# Designing a nanobody against a DUF4279 domain-containing protein

Target, a DUF4279 domain-containing protein from Cytophagales: MPAAHSYVYFALQGHDFDPAEVTRRLGTEPTAAWRRGDKLRYNPSAKYACWQWQTRPAALLLDELVTQVVARFEDHAPAIVGLKQQFGLDSVLEIVLYVDVNDEAPAPALGHDLRTISFLYRTQTTTDVDIYRYDSREEE

Starting nanobody (both chains are numbered sequentially): QVQLVESGGGLVQAGGSLRLSCAASGSTSRFYEMGWYRQAPGKQRELVAAIDRDDDIDYADSVKGRFTLSRDNAKNTVYLQMNSLKPEDTAVYYCNVMRFRDYWGQGTQVTVSS

Folding the sequences together gives this model.
Amino acid sequence: MPAAHSYVYFALQGHDFDPAEVTRRLGTEPTAAWRRGDKLRYNPSAKYACWQWQTRPAALLLDELVTQVVARFEDHAPAIVGLKQQFGLDSVLEIVLYVDVNDEAPAPALGHDLRTISFLYRTQTTTDVDIYRYDSREEE
Amino acid sequence: QVQLVESGGGLVQAGGSLRLSCAASGSTSRFYEMGWYRQAPGKQRELVAAIDRDDDIDYADSVKGRFTLSRDNAKNTVYLQMNSLKPEDTAVYYCNVMRFRDYWGQGTQVTVSS
Repeated sequence: MPAAHSYVYFALQGHDFDPAEVTRRLGTEPTAAWRRGDKLRYNPSAKYACWQWQTRPAALLLDELVTQVVARFEDHAPAIVGLKQQFGLDSVLEIVLYVDVNDEAPAPALGHDLRTISFLYRTQTTTDVDIYRYDSREEE
Repeated sequence: QVQLVESGGGLVQAGGSLRLSCAASGSTSRFYEMGWYRQAPGKQRELVAAIDRDDDIDYADSVKGRFTLSRDNAKNTVYLQMNSLKPEDTAVYYCNVMRFRDYWGQGTQVTVSS
């Protein structure tokens, strides 16, 4: 099995807010959170505050990963909108996709069902796909 | 994947000028933040200048008045004009862009000789 590990996360980002307020209002612990000024692995001083919840990387189909996120947050859409309005936040559904360039491997498929589209629209959440390439033949 | 292409570093005498350029590709959306950080040997990486999506620019106190950050939104490119360079400005300069994640360039060396 290749070590390829796509993942999906939902994030709330803003200039300066306390992520603990988001945790309290959503009743869900983040997988990562930081405040403006925090030292991050690749950033010595964060310029934005963030609250995010991420799937574990997996060899699952992308729509299954997206569904994990949507299922967790869709019932919280009014709270998400309220937090965004109160603190001036942006929200994103981020898909980090690893694609095997071995031409014998099938290409991944990505699409959104109406459940996902409804969540994105109700919360005014943008979506983004960040694509990385690897070659499973080089891992052999 | 966002690709960053940095240019403009090099060796310059004190009092001289350099212009750094960083083009971000692989994205069609505006970035929340674009800018430059630097790291001198034995020191922590520090902010030099960054511009947010509202065109507000934040400069380190040590470069204010000498460095000018500008952005070409159509090309997703930031420029750092560095004037009146001092030996203390010697460092590796890293391009940083942020959309929903931070992306970093490989760094470009700036060396200011006395």

All structures came from modelling, and all effects on binding were predicted from those models rather than measured.

## Step 1: R53L + F100Y + R101I

These substitutions, R53L in the nanobody's CDR2 and the others in CDR3, were predicted to impair binding. They traded arginines for hydrophobic side chains and added a ring hydroxyl. Neither the starting sequence nor the variant docked reliably, so contacts offered no explanation.

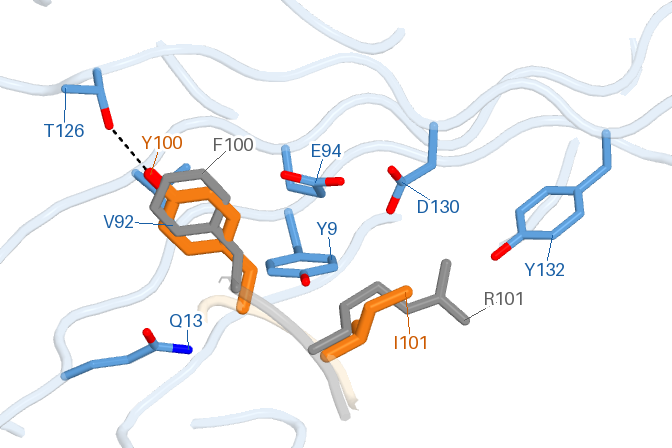
F100Y and R101I are shown near target Y9, V92 and D130, with old side chains gray, new ones orange and target residues blue. Only one of the repeated predictions is pictured each time, with dashes for its possible hydrogen bonds; only those that persist from model to model count as bonds in the text.

## Step 2: M98I + R101I + D102I

Placing isoleucine at these CDR3 positions came out behind in the prediction. The loop lost charged groups and gained bulky, branched ones, and its placement on the target remained uncertain.

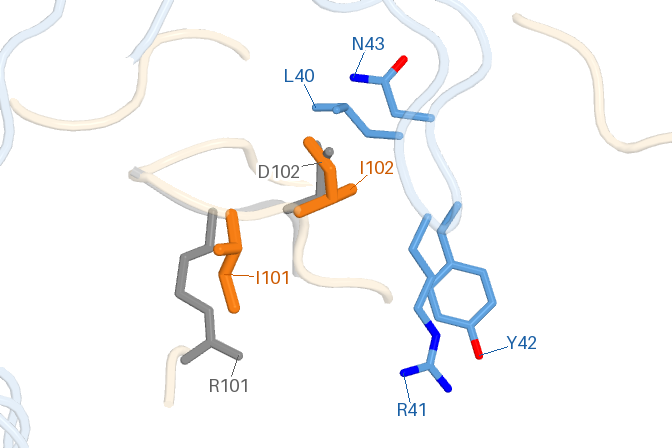
R101I and D102I appear near target L40, R41, Y42 and N43, with the old binder laid onto the new pose.

## Step 3: Y32N + R53L + Y103F

This set, spanning CDR1, CDR2 and CDR3, was predicted to impair binding. It removed an aromatic ring, a positive charge and a hydroxyl, respectively, but produced no dependable model in which to trace the cause.

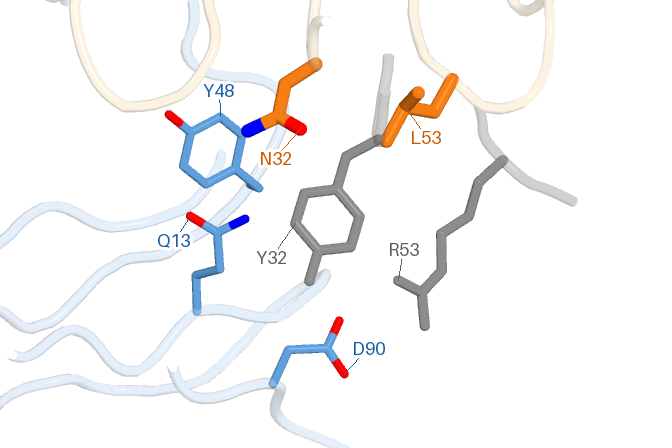
Y32N and R53L are shown with target Q13, Y48 and D90.

## Step 4: D58E + M98E + R99K

The prediction put this variant behind the starting sequence. It lengthened an acid in CDR2, introduced another in CDR3 and exchanged the neighboring arginine for lysine. The binding mode was still unresolved.

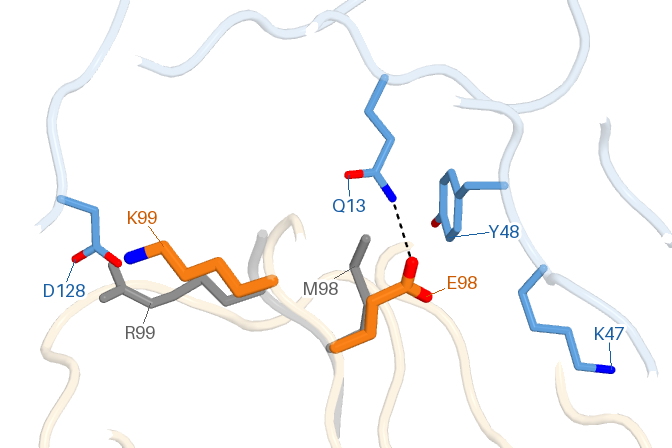
R99K and M98E are drawn alongside target Q13, K47, Y48 and D128.

## Step 5: D58R + R99Y + R101S

Together, these substitutions left predicted binding about the same. Reversing a CDR2 charge and replacing CDR3 arginines with uncharged residues gave no settled pose, and the starting sequence remained the parent.

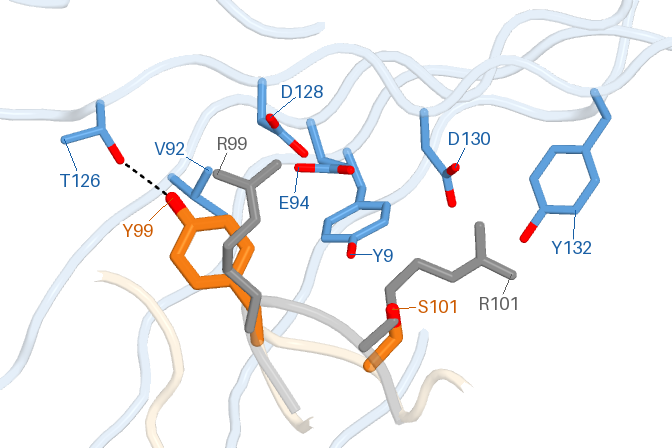
R99Y and R101S appear with target V92, E94, D128 and D130.

## Step 6: R99Y

On its own, this CDR3 substitution was predicted to improve binding. The complex now had a credible pose, with the tyrosine resting against target V92 and D128. A broad, fairly rigid ring may have suited this strand surface better than a flexible arginine. The result also suggested that the other substitutions in step 5 had together offset its benefit. The R99Y variant became the parent sequence.

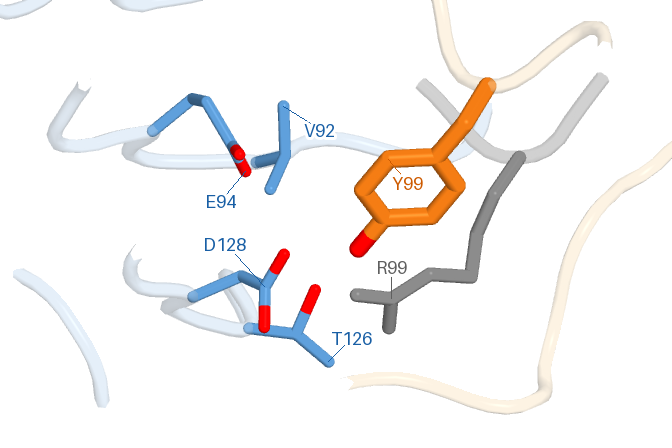
R99Y is shown beside target V92, E94, T126 and D128.

## Step 7: Y32W + F100V + Y103F

These changes in CDR1 and CDR3 came out far behind in the prediction, and the reliable pose disappeared. In the parent sequence, Y32 had touched target Q13 and Y48 and hydrogen-bonded to D90. F100 had covered target A11, Q13 and D90 through V92, while Y103 only grazed the surface. Shrinking F100 plausibly sacrificed substantial packing, although losing the Y32 hydroxyl could also have mattered.

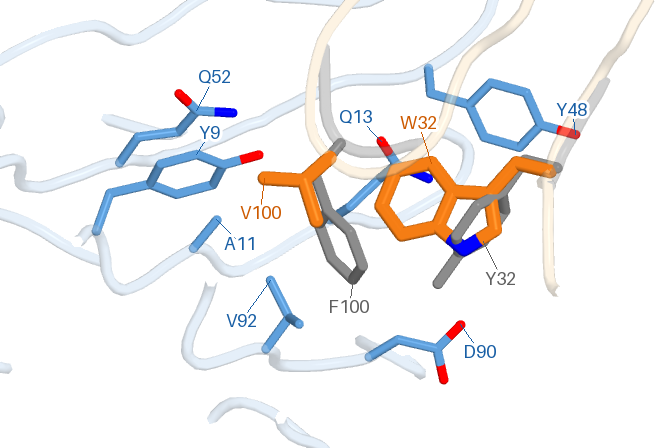
F100V and Y32W are shown near target A11, Q13, Y48, D90 and V92, with the variant laid onto the earlier design's pose.

## Step 8: Y32L

Leucine at this CDR1 position was predicted to impair binding. It kept contact with target Q13 but lost the packing against Y48 and D90, along with the D90 hydrogen bond, which leucine's side chain cannot form. Contacts gained by nanobody Y99 and Y103 apparently did not compensate in this background.

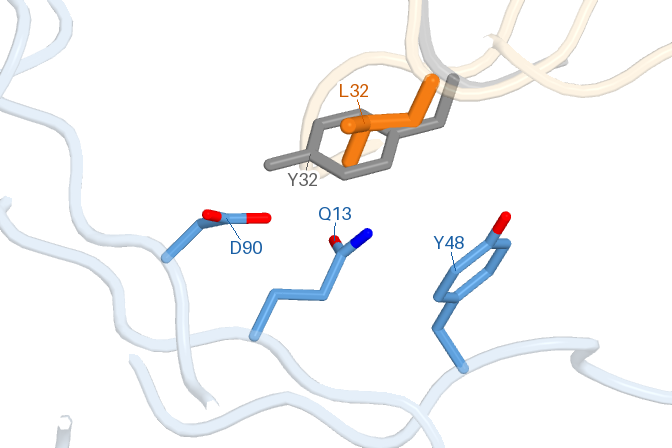
Y32L is drawn with target Q13, Y48 and D90.

## Step 9: Y99I

This CDR3 variant fell behind the parent sequence in the prediction. Tyrosine had lain against target V92 and D128, whereas isoleucine left the docking uncertain. Hydrophobicity alone therefore seemed insufficient, and the ring's shape or hydroxyl probably mattered.

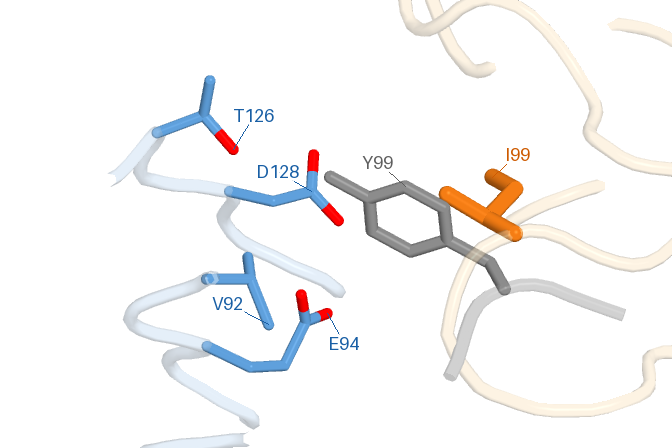
Y99I appears next to target V92, E94, T126 and D128.

## Step 10: R30K + D58E + M98Q

This combination came out ahead in the prediction and became the parent sequence. In CDR1, K30 formed a salt bridge with target D128, where arginine had found no stable partner. In CDR2, E58 preserved the aspartate's salt bridge to target K47. In CDR3, Q98 still packed against target Y48, and its amide hydrogen-bonded to Q13, which methionine had only touched. The F100 backbone also bonded to target Q13. The added polar pairings may explain the gain, but no substitution was tested alone.

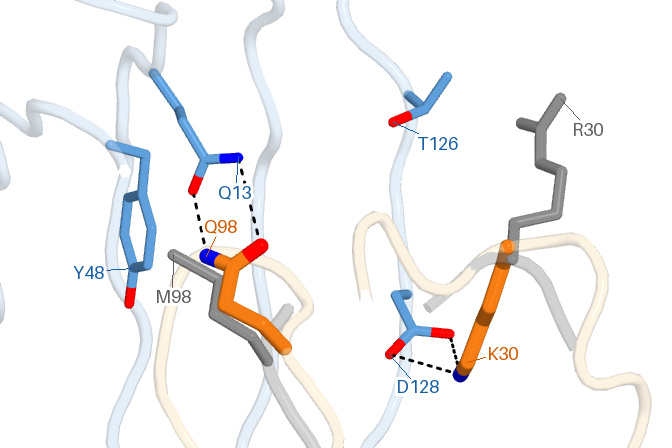
M98Q and R30K are shown with target Q13, Y48, T126 and D128.

## Step 11: Y32L + E33A + D52E

A large improvement in binding was predicted for this set, which became the new parent sequence. In CDR1, L32 gave up the hydrogen bond to target D90 but packed against Q13, G14 and Y48. A33 still touched target K47, without the former salt bridge. In CDR2, D52 had lacked a lasting contact, while the longer E52 hydrogen-bonded to target H15, formed a salt bridge with R36 and lay against K47.

Elsewhere, the K30 salt bridge vanished and nanobody Q1 gained hydrogen bonds to the target strand carrying D128 and I131. Because Y32L alone had come out behind in step 8, leucine's value seemed to depend on the surrounding sequence.

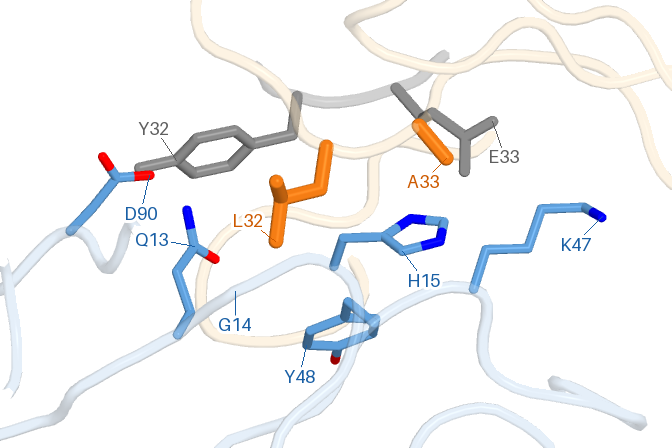
Y32L and E33A are drawn near target Q13, G14, H15, K47, Y48 and D90.

## Step 12: L32E + A33I + E52G

These CDR1 and CDR2 substitutions were predicted to impair binding greatly. E32 replaced leucine's packing with a negative charge close to target D90, a likely repulsion. G52, having no side chain, lost the links to target H15, R36 and K47. I33 reached target Y48 as well as K47, but nanobody D102 lost its hydrogen bonds to Y48.

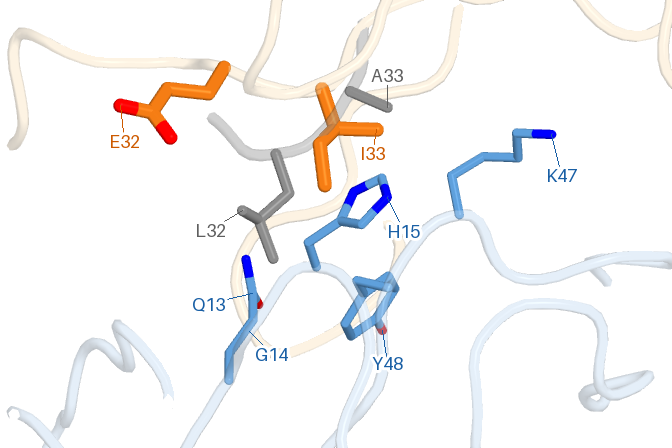
L32E and A33I appear with target Q13, G14, H15, K47 and Y48.

## Step 13: D55G

Predicted binding was essentially unchanged by this CDR2 substitution. Neither aspartate nor glycine engaged the target consistently, so the charge seemed dispensable. The parent sequence was retained.

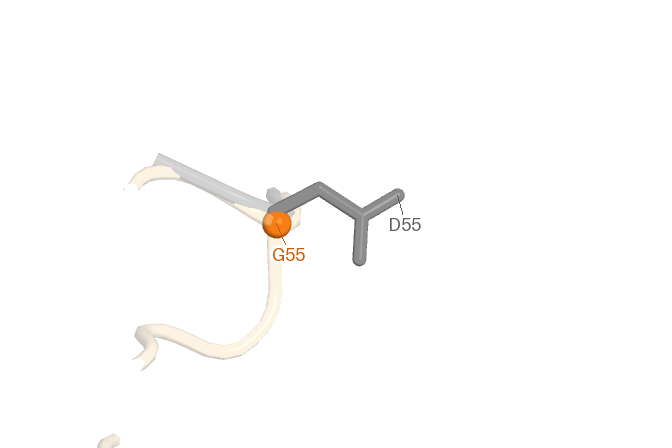
D55G is shown with no target residue close enough to be drawn.

## Step 14: L32Y + E58L + Y99F

The prediction placed this variant far behind the parent sequence. In CDR1, Y32 actually added hydrogen bonds to target D90 and the Q13 backbone. In CDR2, however, L58 could only touch target K47, without a salt bridge, and nanobody L47 and A50 lost contact with that lysine. In CDR3, F99 merely brushed target Q13, against which tyrosine had packed. These losses may have outweighed the new bonds.

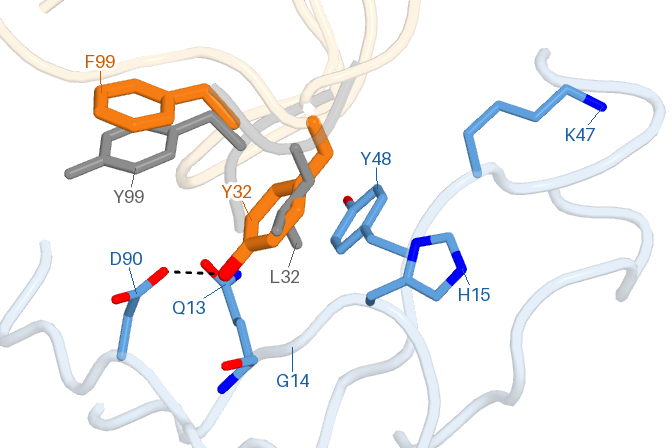
L32Y and Y99F are shown among target Q13, G14, H15, K47, Y48 and D90.

## Step 15: E52D + E58D + Q98M

Although chemically modest, these changes came out far behind in the prediction. In CDR2, D58 kept the salt bridge to target K47, but D52 lost H15, R36 and K47, presumably because it was too short. In CDR3, M98 packed against target K47 and Y48 but lacked the hydrogen bonds that Q98 had by then formed with N43 and the K47 backbone. The cost could not be assigned to any single substitution.

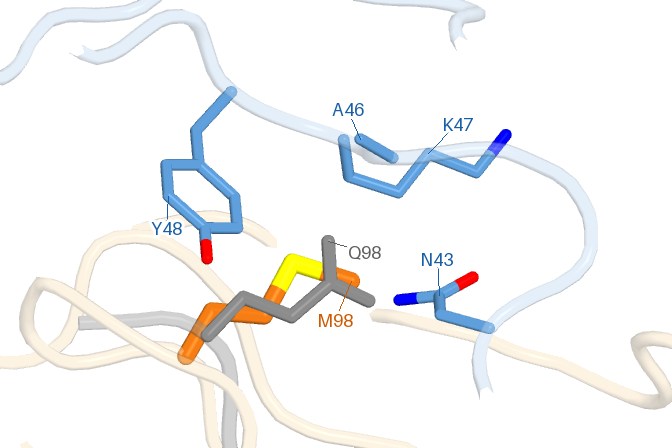
Q98M is drawn beside target N43, A46, K47 and Y48.

## The best design

The sequence from step 11 was the best overall, far ahead of the start in the prediction and with a confidently modelled interface. It carried R30K + Y32L + E33A + D52E + D58E + M98Q + R99Y.

Final nanobody: QVQLVESGGGLVQAGGSLRLSCAASGSTSKFLAMGWYRQAPGKQRELVAAIERDDDIEYADSVKGRFTLSRDNAKNTVYLQMNSLKPEDTAVYYCNVQYFRDYWGQGTQVTVSS

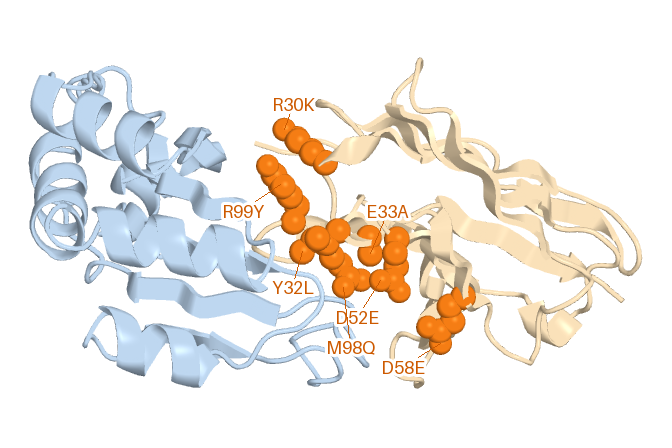
The whole final complex is shown with the target pale blue, the binder pale orange and the side chains that differ from the start as orange spheres.

## What this target wants from a binder

On the target's strands, the predictions favored aromatic packing, with nanobody F100 across A11 through Q13 and D90 through V92, and Y99 against Q13. Nanobody R53 and R101 supplied positive charges for target D90 and D130.

Along the target's loop from R36 to Y48, they favored acids and amides. Nanobody E52 reached R36, E58 paired with K47, and Q98 and D102 hydrogen-bonded to N43. Leucine at nanobody position 32 and alanine at 33 fitted this arrangement, and framework residues Y37, R45 and W104 packed against the loop.

The predictions disfavored isoleucine at nanobody position 99. They also disfavored variants with an acid at 32, a shorter side chain at 52, no negative charge at 58 or a small residue at 100, although those changes were tested only in combinations.